The target is a type II toxin-antitoxin system toxin of the RelE/ParE family, from Sphingomonadales.

Target sequence: MTKFRLTPEVDSDLEDIADYIIRDNPERALSFVDEVVAKFRVIGERPESFPLVEGLPWPLRSALHGNYRILFEIIDDLPHILRVIHGARDIDSLF

Starting antibody Fv (each chain numbered sequentially; H: marks heavy-chain residues, L: light-chain residues, and target residues have no prefix): VH: EVQLVESGGGLVQPGGSLRLSCAASGFLLIVRRVHWVRQAPGKGLEWVAAIKEMREDIYYADSVKGRFTISADTSKNTAYLQMNSLRAEDTAVYYCSRGQSNGFFGVWGQGTLVTVSS VL: DIQMTQSPSSLSASVGDRVTITCRASQDVGYRVAWYQQKPGKAPKLLIYSATRLASGVPSRFSGSRSGTDFTLTISSLQPEDFATYYCQQSYSSPWTFGQGTKVEIK

All structures and binding effects described here are computed predictions, not measurements.

The first variant, H:I30Y+H:R32Y, is a better predicted binder than the start. Both positions lie in CDR-H1. H:Y30 keeps the isoleucine's contact with V33. H:R32 forms salt bridges with E15 and D19, whereas H:Y32 lies against both and hydrogen-bonds to D19, suggesting that these acids can be served without a positive charge. Elsewhere, H:S101 gains hydrogen bonds to S12 and E15, while H:L28 loses I22 and A29. Neither tyrosine can be credited alone, and the pair is carried forward as the incumbent, the best design so far.

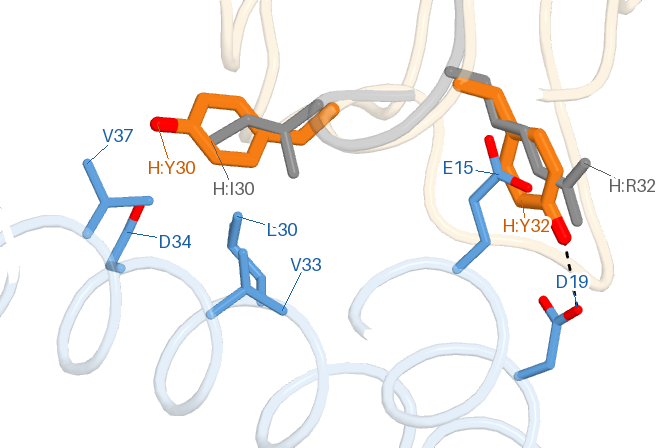
H:R32Y and H:I30Y near E15, D19 and V33, with old side chains gray, new ones orange and target residues blue. Throughout, dashed lines are the polar contacts of just the one model drawn; the discussion ignores those that don't recur across predictions.

H:R55N+H:F105M+L:W96Y is expected to hurt badly. In CDR-H2, H:R55 forms a salt bridge with D11 and hydrogen-bonds to the backbone of the target loop at L6 and T7. The short, neutral asparagine only grazes L6 and D11. The other two positions make no consistent target contact before or after, so losing the arginine is the likeliest cause, though indirect effects remain possible.

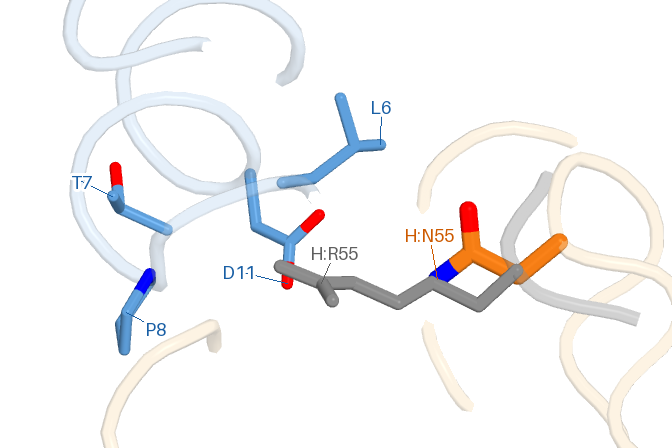
H:R55N beside L6, T7 and D11.

With H:F27L+H:L28I+H:S101T, the modelled interface deteriorates sharply. H:L28 rests on A18, L30 and V33, while isoleucine keeps L30 and trades the others for I22 and A29. In CDR-H3, H:T101 gives up the serine's hydrogen bond to S12 but adds one to E15 and touches D11. Position H:27 is peripheral with either residue. These modest exchanges do not explain so large a drop.

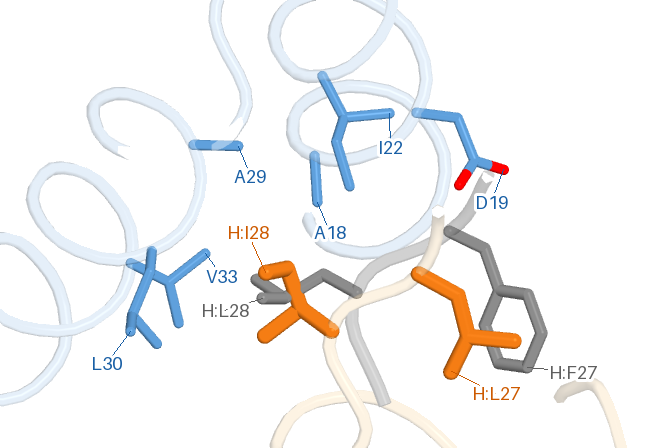
H:L28I and H:F27L near A18, I22, L30 and V33.

The predicted effect of H:G26K+H:Y30E+H:Y32D is strongly negative. The complex cannot be modelled reliably, so only the old contacts offer clues. Aspartate replaces a tyrosine lying against E15 and D19, where like charges would probably repel, and glutamate replaces a ring resting on the nonpolar V33.

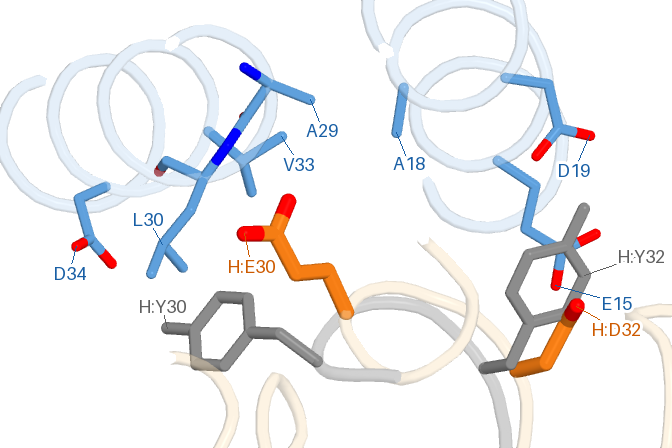
H:Y30E and H:Y32D, laid onto the earlier design's pose, near E15, D19 and V33.

H:L28Q+H:Y30P+H:S101D is far inferior by the score, and its placement on the target is uncertain. Glutamine brings a polar amide to the position facing A18, L30 and V33, proline constrains the CDR-H1 backbone, and aspartate adds negative charge near E15. Any of these could be responsible.

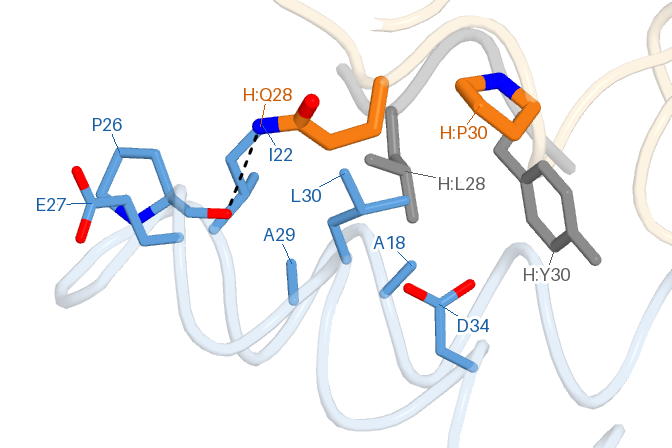
H:L28Q and H:Y30P near A18, A29 and L30.

H:G26F+H:V31T+H:Y32S gives a much poorer predicted binder. H:F26 merely brushes I22, as glycine does, and H:T31 keeps the valine's contacts with E15 and V33 while adding L14. The clearest loss is at H:32, where serine hardly reaches E15 and leaves D19 altogether. A new salt bridge from H:R98 to D19 does not rescue the variant, which suggests that the tyrosine's size and reach matter.

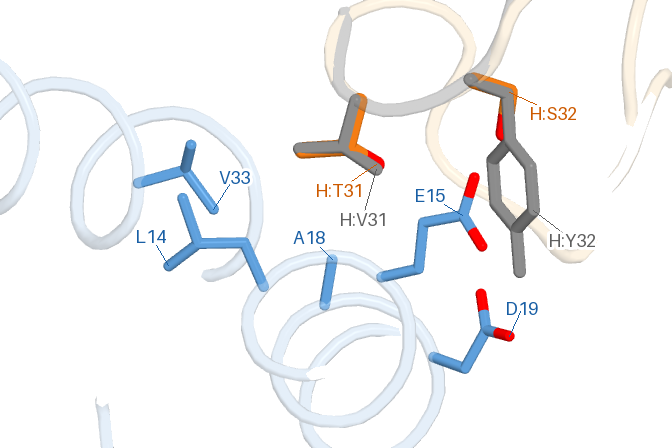
H:V31T and H:Y32S near L14, E15, D19 and V33.

For H:R55Q+L:G30S, the predicted effect is large and negative. Glutamine still touches L6 and hydrogen-bonds to D11, but the salt bridge and the bonds to the loop backbone disappear. Position L:30 has no stable contact with the target either way, so the result points to H:55, where a neutral hydrogen bond seems a poor substitute for arginine's charge and multiple donors.

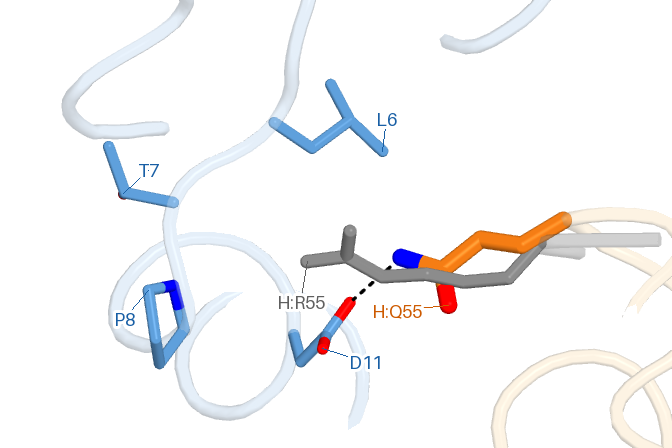
H:R55Q beside L6, T7 and D11.

H:Y32N+H:Q100W+H:S101K is a poorer predicted binder than the incumbent. Asparagine retains contact with E15 but loses D19, which H:R98 picks up. Neither H:W100 nor H:K101 settles against the target, and the hydrogen bonds from H:S101 to S12 and E15 are gone. The added bulk and charge in CDR-H3 apparently find no partner.

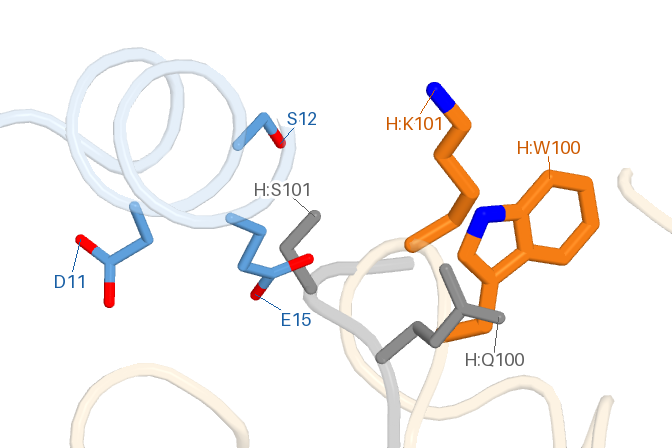
H:S101K and H:Q100W near D11, S12 and E15.

With H:L28V+H:M54W+H:Q100S, the modelled interface improves. H:M54 touches only D11 and L14, whereas tryptophan also reaches L6, V37 and F40, covering a hydrophobic patch suited to a broad aromatic ring. H:V28 keeps A18 and L30 and exchanges V33 for A29, and H:S100 stays marginal. H:Y30 gains a hydrogen bond to D34. Three polar links are lost: H:K52 to E15, H:R55 to the L6 backbone and H:S101 to S12. The tryptophan is the most plausible source of the gain, though it is not tested alone. All three mutations pass into the new incumbent.

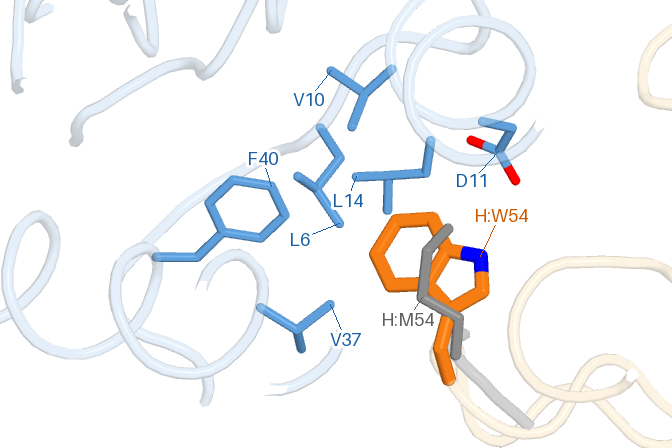
H:M54W among L6, D11, L14, V37 and F40.

H:V28P+H:W54P+H:R55Y scores far below this incumbent, and the antibody sits differently on the target. H:P28 touches I22 and L30, while H:P54 exchanges the whole tryptophan patch for V33. H:Y55 reaches L6, L14 and V37 and hydrogen-bonds to D11. One aromatic ring thus appears unable to replace both the tryptophan's coverage and the arginine's salt bridge.

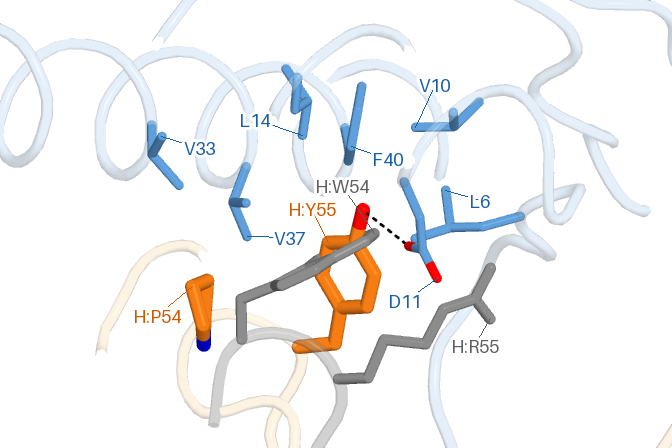
H:R55Y and H:W54P near L6, D11, L14 and V37.

H:K52R+H:R55M is expected to hurt severely, and no trustworthy binding geometry emerges. In the incumbent, both positions form salt bridges with D11. Methionine has length but no charge, and arginine at H:52 keeps the charge in a bulkier form. The outcome fits a need for H:R55, but says little about H:K52R by itself.

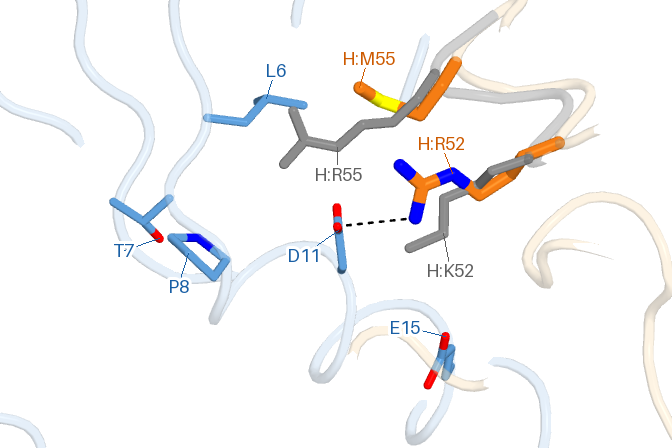
H:R55M and H:K52R near L6, D11 and E15.

H:Y30P+H:V31Y+H:G99A is a far poorer predicted binder, with no dependable model of the complex. Proline removes a ring that meets L30, V33 and D34, along with its hydrogen bond. H:V31 sits among L14, E15 and V33, where tyrosine may be too large. H:G99 makes only a glancing contact with E15, so the alanine's role is unclear.

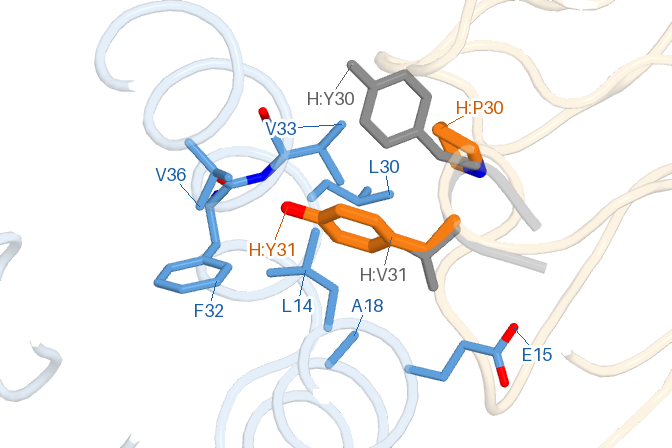
H:V31Y and H:Y30P near L14, E15, L30 and V33.

The modelled interface deteriorates markedly with H:F27L+H:G99Y. Both positions only skim the target before and after, so their own contacts explain little. Other residues shift, however: H:Y30 no longer rests against D34, H:Y32 against D19, or H:S101 against D11, although H:S101 gains a hydrogen bond to E15. H:F27 and H:G99 may help shape the loops that present these side chains.

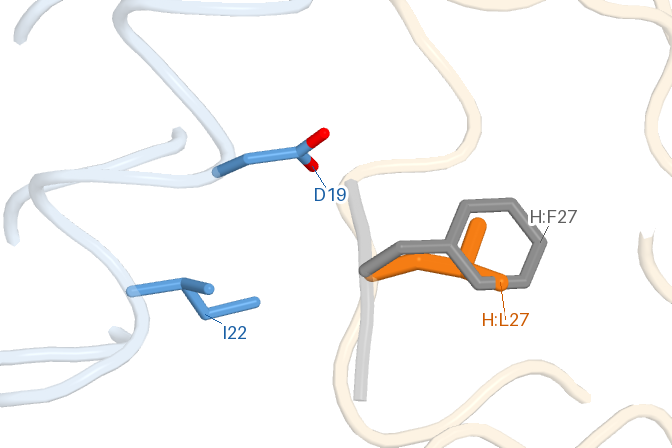
H:F27L near D19 and I22.

H:W54L+H:R55Q+H:S101P has a strongly negative predicted effect and leaves the binding mode unresolved. Leucine is hydrophobic but offers less surface than tryptophan, and glutamine cannot form the D11 salt bridge. Proline also removes the backbone NH at H:101, a residue whose backbone hydrogen-bonds to E15. Three contact points change at once, so the blame cannot be divided.

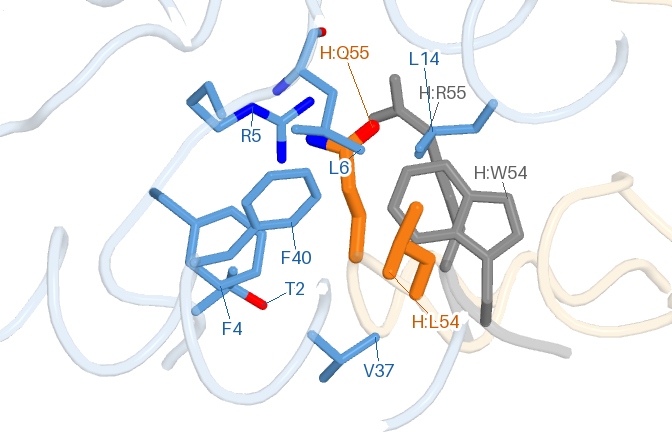
H:W54L and H:R55Q near L6, L14, V37 and F40.

By the score, H:F27E+H:Y30F+H:S101N is greatly inferior, and the antibody cannot be placed with confidence. Phenylalanine lacks the hydroxyl that H:Y30 can offer D34, glutamate introduces a negative charge near D19, and asparagine enlarges a small residue lying against D11 and S12. Each is a plausible cost, but none is isolated.

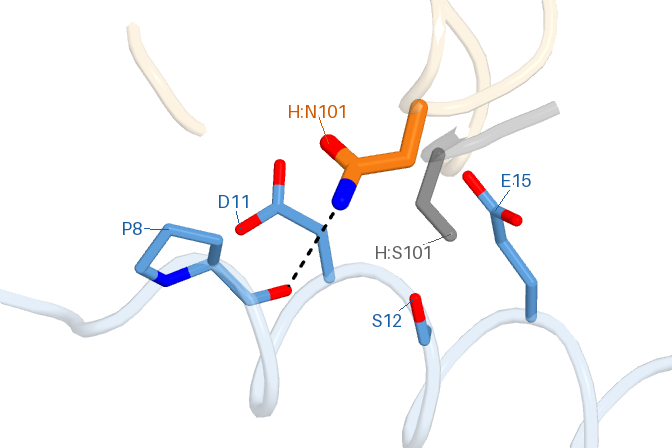
H:S101N near D11, S12 and E15.

H:W54V+H:R55I is expected to do substantial harm, and its modelled position is unreliable. Valine is probably too short to span the patch from L6 to F40, and isoleucine offers D11 neither a charge nor a side-chain hydrogen bond. Hydrophobicity alone seems insufficient at this pair of CDR-H2 positions.

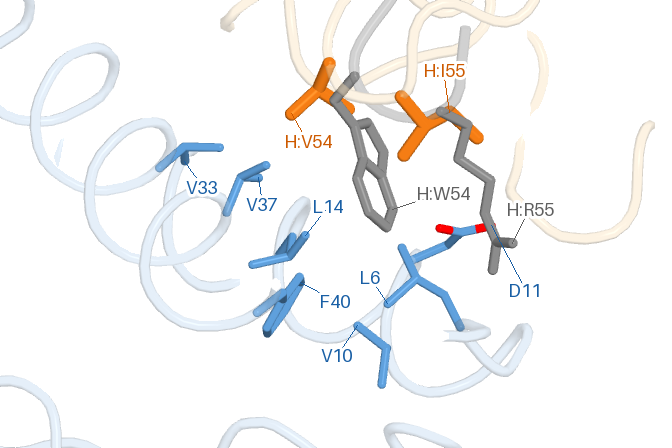
H:W54V and H:R55I near L6, D11, V37 and F40.

H:G26P+H:Y32K+H:S101P makes a much poorer predicted binder, again without a credible bound structure. Lysine could in principle pair with E15 or D19, but it gives up the tyrosine's flat contact surface. The two prolines may distort their loops, so the variant is not a clean test of positive charge at H:32.

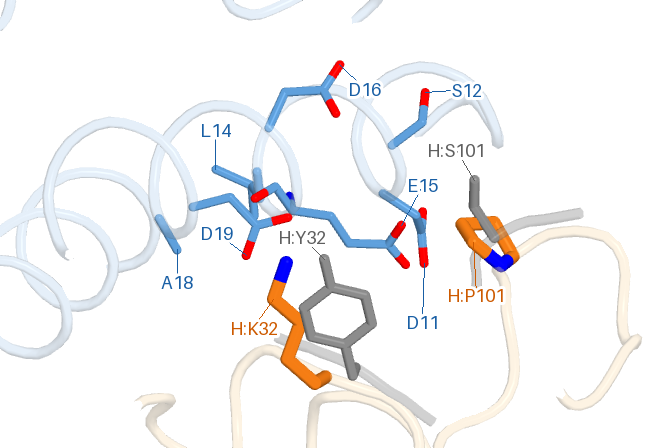
H:S101P and H:Y32K, laid onto the earlier design's pose, near S12, E15 and D19.

The best design overall is the starting antibody with H:L28V+H:I30Y+H:R32Y+H:M54W+H:Q100S. It is a far better predicted binder than the start, and its interface is modelled with confidence.

Final sequences: VH: EVQLVESGGGLVQPGGSLRLSCAASGFVLYVYRVHWVRQAPGKGLEWVAAIKEWREDIYYADSVKGRFTISADTSKNTAYLQMNSLRAEDTAVYYCSRGSSNGFFGVWGQGTLVTVSS VL: DIQMTQSPSSLSASVGDRVTITCRASQDVGYRVAWYQQKPGKAPKLLIYSATRLASGVPSRFSGSRSGTDFTLTISSLQPEDFATYYCQQSYSSPWTFGQGTKVEIK

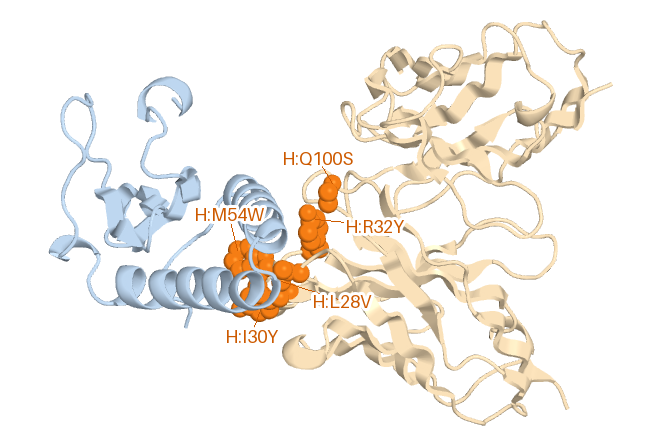
The whole final complex, with the target pale blue, the binder pale orange and side chains that differ from the start as orange spheres.

The predictions favor a heavy chain that covers the hydrophobic surface of the target's helices while supplying partners for the neighboring acids. In CDR-H2, that means a large aromatic at H:54 over L6, L14, V37 and F40, with H:K52 and H:R55 pairing with D11. In CDR-H1, they favor compact nonpolar residues at H:28, against A18, A29 and L30, and at H:31, against L14 and V33. Tyrosines at H:30 and H:32 combine ring contact with hydrogen bonds to D34 and D19, respectively. In CDR-H3, a small serine at H:101 fits beside D11 and S12 while its backbone bonds to E15.

The predictions disfavor replacing H:R55, shrinking H:W54 or H:Y32, placing acids near E15 and D19, and putting proline in the contacting loops. Variants that alter H:G26, H:F27 or H:G99 also fare badly, despite how little these residues touch the target. Because every variant combines mutations, these preferences for single positions remain inferences.